The target was the transcriptional activator of the cad operon from Vibrio ishigakensis.

Target sequence: MKNQKVQFRIDEWLFVPYEDKFILHGETIVIDNRLSKLFHFLCENPDIVFSRDELINEVWNGSILSDQVITQAIFELRKILKQHGNHPYGYIVTVPKRGYKLDATVERIIEPAKGLLRVSSKKKSSSNC

Starting minibinder sequence: DEYYLKEIKKFNEQVLRNYFGEDVSPRLKELFEEAMEEMKPIILERIEKEKKENPGISPDMLLFIVEEKLLDKYWDILEKKIKEDKEKNQ

Co-folded model of the target and the binder:
Amino acid sequence: MKNQKVQFRIDEWLFVPYEDKFILHGETIVIDNRLSKLFHFLCENPDIVFSRDELINEVWNGSILSDQVITQAIFELRKILKQHGNHPYGYIVTVPKRGYKLDATVERIIEPAKGLLRVSSKKKSSSNC
Amino acid sequence: DEYYLKEIKKFNEQVLRNYFGEDVSPRLKELFEEAMEEMKPIILERIEKEKKENPGISPDMLLFIVEEKLLDKYWDILEKKIKEDKEKNQ
């Protein structure tokens, strides 16, 4: 149907996957669509561990990606997150023998469709108890 | 080479703390250090291999590759030391 415009709040910043960007303290950081797709999938599945093969299949539909290509994607994504976030480990955590997970509290936000702006300057609340 | 060993040790420590939480016992920390000492020659050999196979690789990418490719081996060594420690302390 119509595309949902999902966003994710992670700590103090906002990830906007349909625009391939992060917003932190008013600053916009645009990222490669390839990295945006990876992070979007991880944000939909916080704290769940995925192997390299699972990430390739889920994020890029099993496209022919070498181990080096997924390694590069994780490297670049973690580097960006570490530069602009406060997580000591760069948010994308390696779990020995298993794969990768997003180590963050993620709030999923569905942006309402652009529509009517109803400006209601009606009543400020009177004092209440 | 001291730079890479230092950074890889920091990476392994971060992975350890994320896996076990902040309640890393003093004994587990000793086993972590012993496993890291065992890894040093393996890490140095891998660094030389990656430089040879990837001339001009950036230091950041080299570090990331070695960290990621050797983590499971480090973990195997650590698990072996934990098992051996339990057998000694029976």
């Amino acid at each position: 149907m119509k595309n949902q415009k999902v966003q994710f709040r992670i700590d103090e910043w906002l990830f906007v996957p349909y625009e391939d960007k992060f917003i932190l303290h008013g600053e916009t950081i645009v990222i490669d669509n390839r990295l945006s797709k990876l992070f979007h999938f991880l944000c939909e599945n916080p704290d769940i561990v995925f192997s390299r093969d699972e990430l390739i299949n889920e994020v890029w539909n099993g496209s022919i990606l070498s181990d080096q290509v997924i390694t590069q994607a994780i490297f670049e994504l973690r580097k960006i997150l570490k530069q602009h976030g406060n997580h000591p480990y760069g948010y994308i955590v390696t779990v020995p023998k298993r794969g990768y997970k997003l180590d963050a509290t993620v709030e999923r936000i569905i942006e309402p469709a652009k529509g009517l702006l109803r400006v209601s300057s009606k009543k400020k609340s009177s004092s209440n108890c | 080479d001291e730079y890479y060993l230092k950074e890889i040790k920091k990476f392994n420590e971060q992975v350890l703390r994320n896996y076990f939480g902040e309640d890393v016992s003093p004994r587990l920390k000793e086993l972590f250090e012993e496993a890291m000492e065992e890894m040093k020659p393996i890490i140095l050999e891998r660094i030389e291999k990656e430089k040879k196979e990837n001339p001009g690789i950036s230091p950041d990418m080299l570090l990331f590759i070695v960290e990621e490719k050797l983590l499971d081996k480090y973990w195997d060594i650590l698990e072996k030391k934990i098992k051996e420690d339990k057998e000694k302390n029976q």

All structures and binding effects described here were predicted by computer, and none was measured.

## Mutant 1

Mutating binder asparagine 18 to leucine, aspartate 60 to glutamate and phenylalanine 64 to leucine made predicted binding far weaker than in the starting design, which remained the reference. Phe64, on helix 3, had rested against target Thr71, Ile74 and Phe75. The mutant could not be placed reliably, perhaps because leucine covered less of this patch than the ring had.

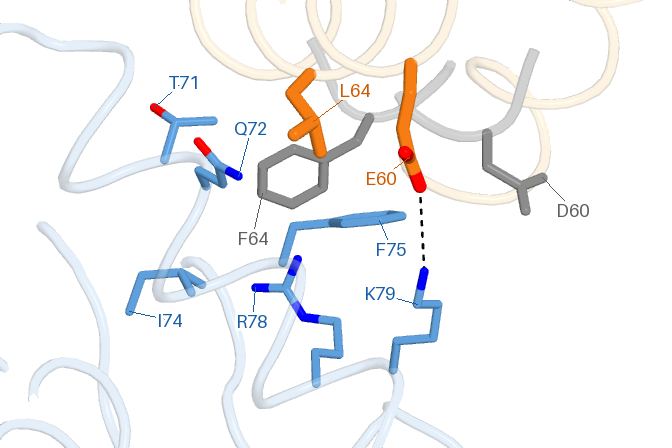
Phenylalanine 64 to leucine and aspartate 60 to glutamate, with old side chains gray, new ones orange, and target residues including Thr71, Ile74 and Phe75 blue. Only one of the repeated predictions is pictured each time, with dashes for its possible hydrogen bonds; the text counts only contacts that most of the models share.

## Mutant 2

When aspartate 60 to tyrosine and glutamate 68 to aspartate were introduced into the reference, predicted binding declined. Binder Glu68 had formed a salt bridge with target Arg78 and hydrogen bonds to Thr94 and Tyr100. The shorter Asp68 kept Tyr100 but turned to target Arg52 and Thr71, suggesting that reach mattered. Binder residues 60 and 61 also lost contact with target Phe75.

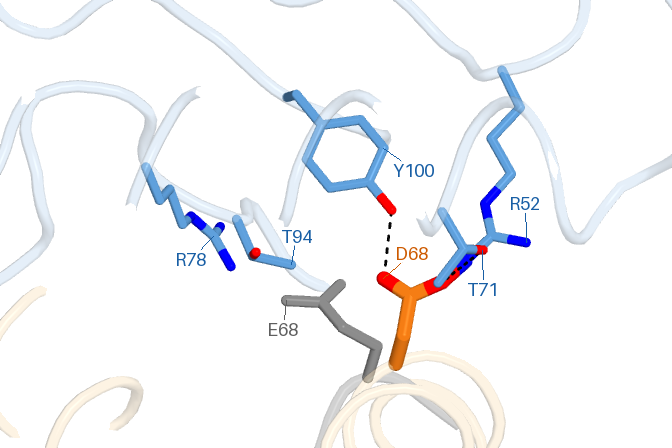
Glutamate 68 to aspartate, with target Arg52, Thr71, Arg78, Thr94 and Tyr100.

## Mutant 3

A mutant combining phenylalanine 11 to glutamine, glutamine 14 to asparagine and methionine 61 to threonine was predicted to perform worse than the reference. Contacts at binder positions 11 and 14 changed little. Met61, however, had lain against target Gln72 and Phe75, and the smaller threonine held neither, a plausible source of the loss.

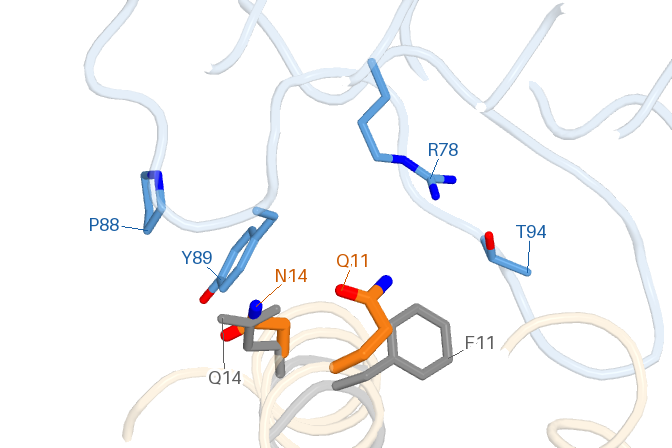
Glutamine 14 to asparagine and phenylalanine 11 to glutamine, with target Arg78, Tyr89 and Thr94.

## Mutant 4

With the reference as the baseline, asparagine 18 to histidine, methionine 61 to phenylalanine and glutamate 68 to glutamine raised predicted affinity. All three were carried forward. On helix 1, His18 settled against target Tyr89 and Val93, where asparagine had made little contact. Phe61 brought a broad ring to target Gln72 and Phe75. Binder Gln68 gave up the salt bridge to target Arg78 but kept the hydrogen bonds to Thr94 and Tyr100, so the charge appeared dispensable.

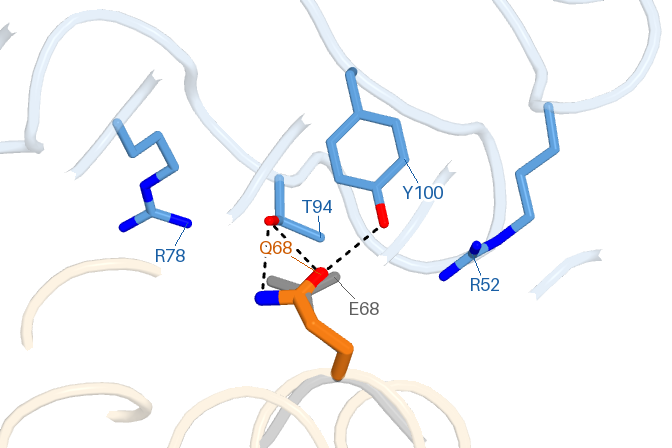
Glutamate 68 to glutamine, with target Arg78, Thr94 and Tyr100.

## Mutant 5

Isoleucine 65 to leucine and lysine 73 to glutamine made predicted binding stronger, and this mutant became the reference. Binder Ile65 had only grazed target Thr71, whereas leucine, which branches farther from the backbone, fitted against target Gln68 and Thr71. Binder Asn54 also gained a hydrogen bond to target Gln68. Position 73 had no lasting contact, leaving Leu65 the likelier contributor.

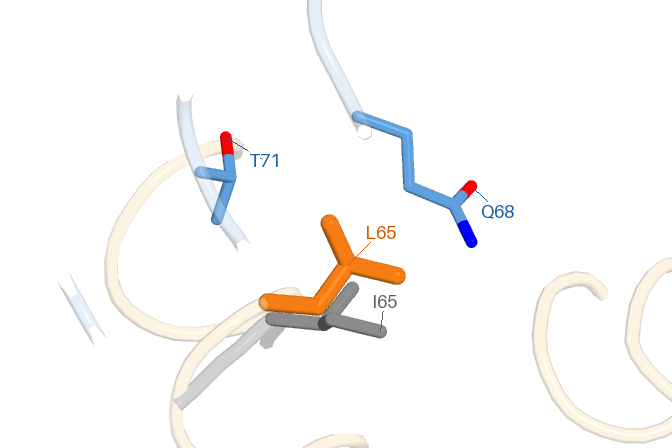
Isoleucine 65 to leucine, with target Gln68 and Thr71.

## Mutant 6

When aspartate 60 to glutamate and phenylalanine 61 to proline were introduced, predicted binding declined sharply. Binder Phe61 had spanned target Gln68, Thr71, Gln72 and Phe75. Proline retained only Phe75, and the lost packing probably outweighed a new salt bridge from binder Glu60 to target Lys79.

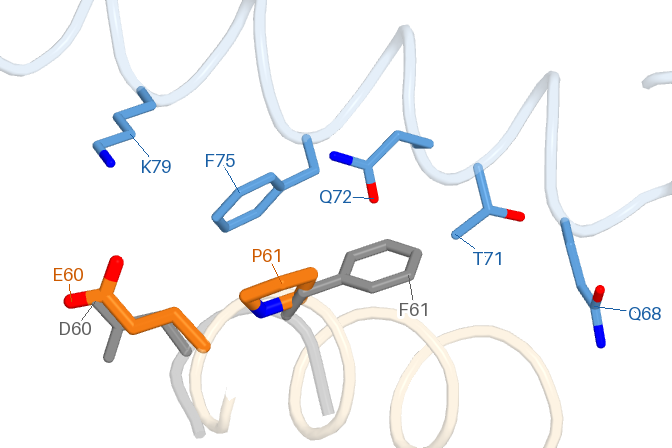
Phenylalanine 61 to proline and aspartate 60 to glutamate, with target Gln72, Phe75 and Lys79.

## Mutant 7

The mutant carrying asparagine 54 to glutamate, phenylalanine 64 to glycine and glutamine 68 to lysine performed far worse than the reference in the prediction. No dependable complex emerged. Glycine removed the ring that had covered target Thr71, Ile74, Phe75 and Arg78, while lysine may have brought an unwelcome positive charge near target Arg52 and Arg78.

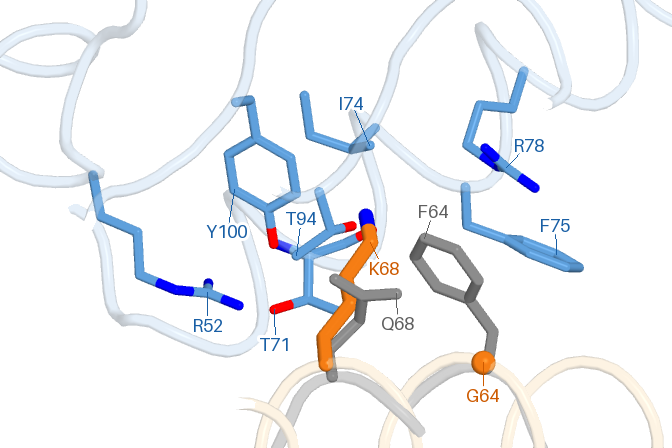
Glutamine 68 to lysine and phenylalanine 64 to glycine, overlaid on the earlier pose, with target Arg52, Phe75, Arg78 and Tyr100.

## Mutant 8

Relative to the reference, lysine 29 to methionine and serine 58 to aspartate raised predicted affinity, and both were kept. The contacts did not explain the gain. Met29, on helix 2, made no persistent contact, the loop residue Asp58 only brushed target Phe75, and binder Asn54 lost its hydrogen bond.

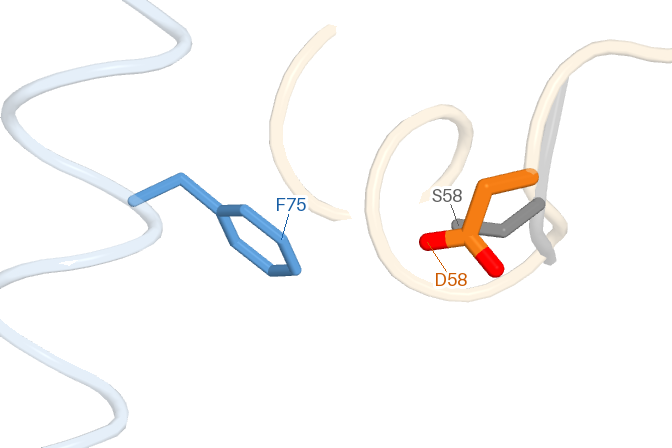
Serine 58 to aspartate, with target Phe75.

## Mutant 9

Phenylalanine 11 to leucine, tyrosine 19 to threonine and glutamate 67 to glutamine made modelled binding stronger, giving a new reference. The new side chains touched the target lightly or not at all. However, binder Gln14 gained a hydrogen bond to target Arg78, and binder Gln68 nestled against target Thr71 and Tyr100, so the benefit may have been indirect.

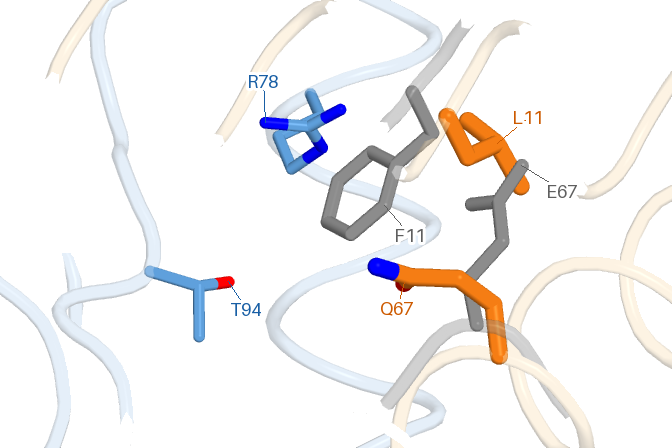
Phenylalanine 11 to leucine and glutamate 67 to glutamine, with target Arg78 and Thr94.

## Mutant 10

When glutamine 68 to isoleucine and aspartate 72 to glutamine entered the reference, predicted binding fell steeply, with no reliable binding geometry. An isoleucine side chain could not supply the hydrogen bonds to target Thr94 and Tyr100, a likely cost. Replacing Asp72, which had bonded to the backbone of target Lys97, may have added to it.

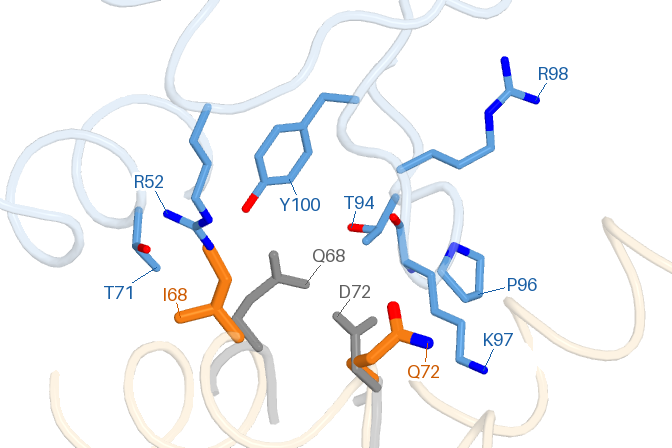
Glutamine 68 to isoleucine and aspartate 72 to glutamine, overlaid on the earlier pose, with target Thr94, Lys97 and Tyr100.

## Mutant 11

The mutant with phenylalanine 61 to asparagine and aspartate 76 to glutamate was predicted to perform far worse than the reference. Its position on the target was uncertain. Glutamate preserved the charge that binder Asp76 had paired with target Lys97, so exchanging the Phe61 ring for a small polar group seemed the more damaging change.

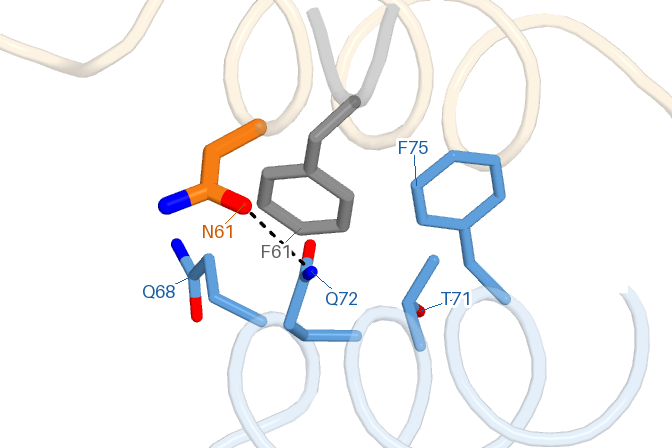
Phenylalanine 61 to asparagine, with target Gln68, Thr71, Gln72 and Phe75.

## Mutant 12

With the reference as the baseline, phenylalanine 64 to isoleucine, leucine 65 to phenylalanine and aspartate 72 to leucine greatly lowered predicted affinity. No convincing complex was found. A ring at binder position 65 apparently could not stand in for one at 64, although leucine at 72 also removed the group that had hydrogen-bonded to target Lys97.

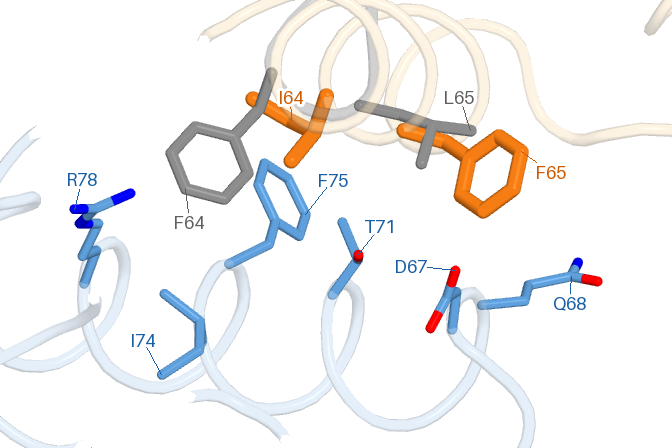
Phenylalanine 64 to isoleucine and leucine 65 to phenylalanine, with target Gln68, Thr71, Ile74 and Phe75.

## Mutant 13

Leucine 11 to isoleucine, glutamate 50 to lysine and aspartate 72 to asparagine made predicted binding far weaker. Binder Asn72 kept its contacts with target Lys97, but positions 11 and 50 lost their glancing contacts and Gln14 its hydrogen bond to target Arg78. These modest changes did not fully explain so large a drop.

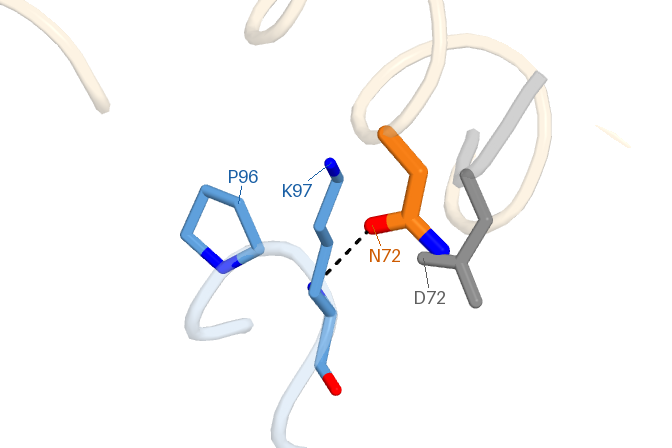
Aspartate 72 to asparagine, with target Pro96 and Lys97.

## Mutant 14

When phenylalanine 61 to isoleucine, leucine 71 to tyrosine and glutamate 79 to tryptophan were introduced, predicted binding declined severely, and the binder could not be positioned with confidence. Besides the Phe61 ring, the mutant lacked Leu71, which had sat on target Thr94 and Pro96, and Glu79, a salt-bridge partner of target Lys97. Any of these losses could have contributed.

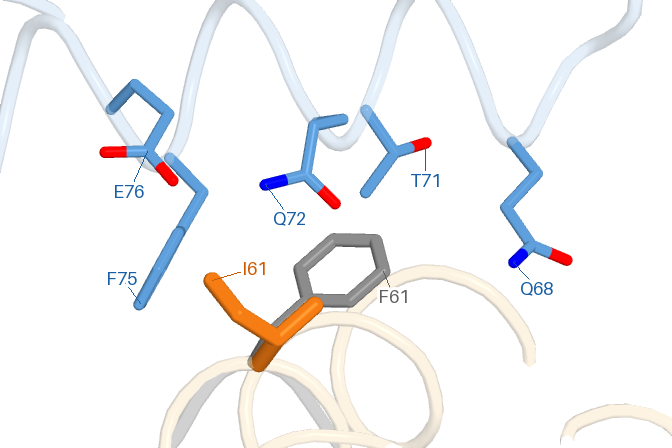
Phenylalanine 61 to isoleucine, overlaid on the earlier pose, with target Gln68, Thr71, Gln72 and Phe75.

## Mutant 15

The mutant with phenylalanine 61 to tyrosine and aspartate 72 to tyrosine was predicted to perform on par with the reference, and was not carried forward. Binder Tyr61 kept a ring against target Thr71, Gln72 and Phe75 and hydrogen-bonded to the backbone of target Gln68. Tyr72 still touched target Lys97 but lost the backbone bond, and binder Leu71 left target Pro96. Gains and losses may have cancelled.

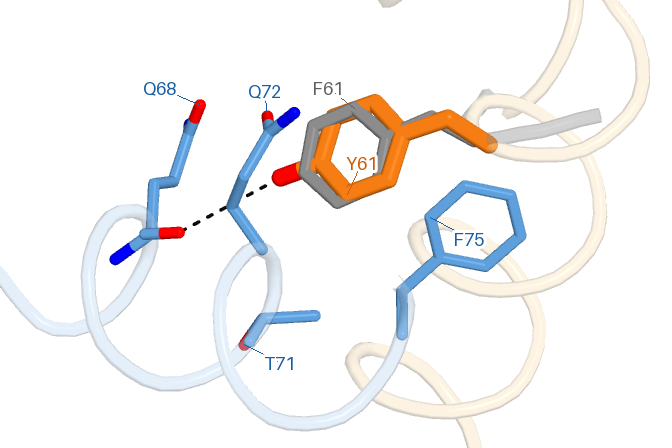
Phenylalanine 61 to tyrosine, with target Gln68, Thr71, Gln72 and Phe75.

## Mutant 16

Compared with the reference, valine 15 to alanine, phenylalanine 61 to methionine and glutamate 79 to phenylalanine greatly lowered predicted affinity. Binder Ala15 no longer reached target Pro96, Met61 kept most of the ring's partners but lost target Gln68, and Phe79 could not pair with target Lys97. The hydrogen bond from binder Gln14 also disappeared, so several losses probably added up.

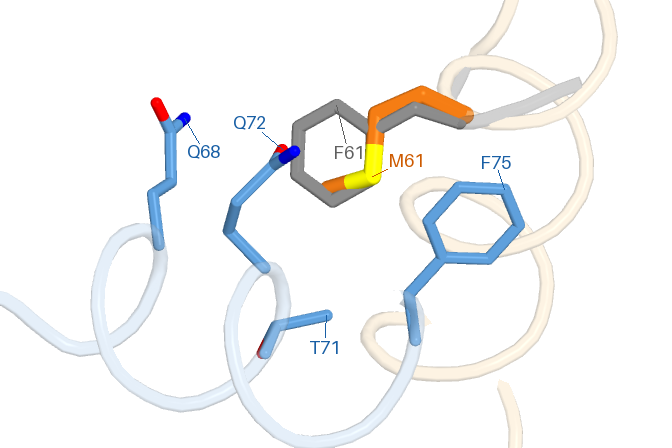
Phenylalanine 61 to methionine, with target Gln68, Thr71, Gln72 and Phe75.

## Mutant 17

Phenylalanine 64 to arginine and aspartate 76 to histidine made predicted binding far weaker, leaving no trustworthy complex. Arginine would presumably have put a positive charge on a largely nonpolar patch beside target Arg78, while histidine removed a negative partner for target Lys97.

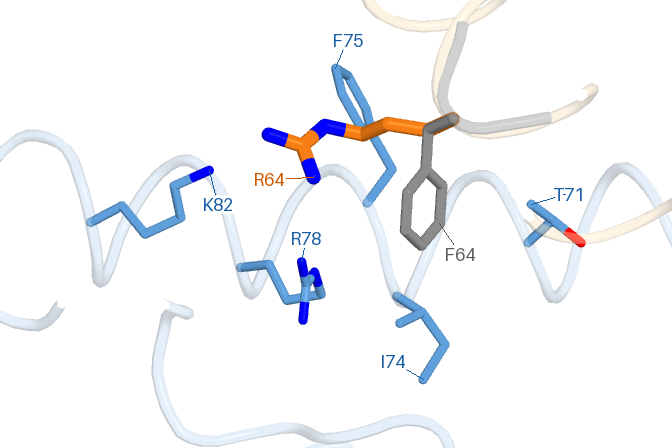
Phenylalanine 64 to arginine, overlaid on the earlier pose, with target Ile74, Phe75 and Arg78.

## Mutant 18

When aspartate 58 to tyrosine, aspartate 60 to arginine and phenylalanine 61 to valine were introduced, predicted binding dropped far below that of the reference. All three original residues had bordered target Phe75, and the mutant found no well-defined placement. Valine was probably too small to replace the ring, and binder Arg60 may have repelled target Lys79.

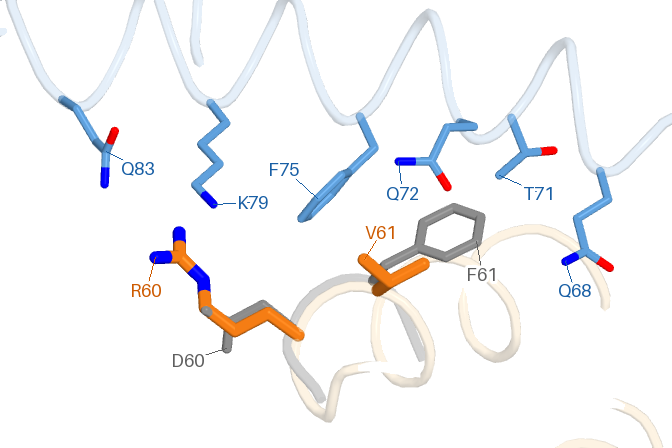
Phenylalanine 61 to valine and aspartate 60 to arginine, overlaid on the earlier pose, with target Gln72, Phe75 and Lys79.

## The resulting design

Mutant 9, which also carried the mutations of mutants 4, 5 and 8, was the best overall. It was predicted to bind far better than the starting design, through a confidently modelled interface.

Final sequence: DEYYLKEIKKLNEQVLRHTFGEDVSPRLMELFEEAMEEMKPIILERIEKEKKENPGIDPDFLLFLVQQKLLDQYWDILEKKIKEDKEKNQ

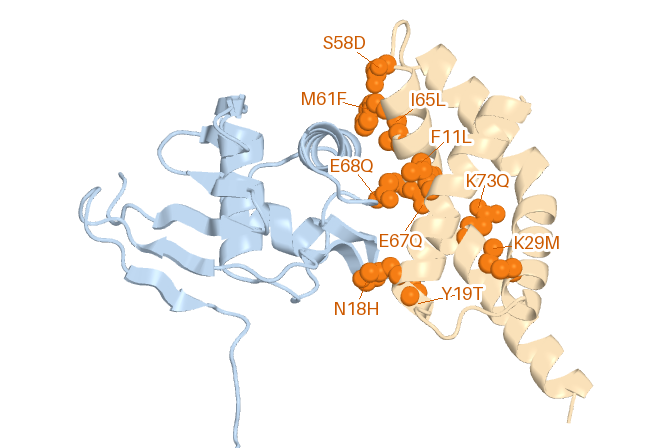
The final complex, with the target pale blue, the binder pale orange and side chains that differ from the start as orange spheres.

The predictions favored a binder whose helix 3 laid two aromatic rings on the target helix around Thr71 and Phe75: phenylalanine at 64, and phenylalanine or possibly tyrosine at 61. Leucine at binder position 65 extended this packing, and glutamine at 68 supplied hydrogen bonds to target Thr94 and Tyr100. Binder Val15, Leu71 and Trp75 gave target Pro96 a nonpolar surround, while the acidic Asp72, Asp76 and Glu79 engaged target Lys97. From helix 1, His18 met target Tyr89 and Val93, and Gln14 bonded to target Arg78.

The predictions disfavored nonaromatic residues at binder positions 61 and 64, shorter, nonpolar or positive side chains at 68, replacement of Asp60, and most changes to the acids around target Lys97. Because every mutant combined mutations, these preferences were inferred from recurring patterns, with no single mutation tested alone.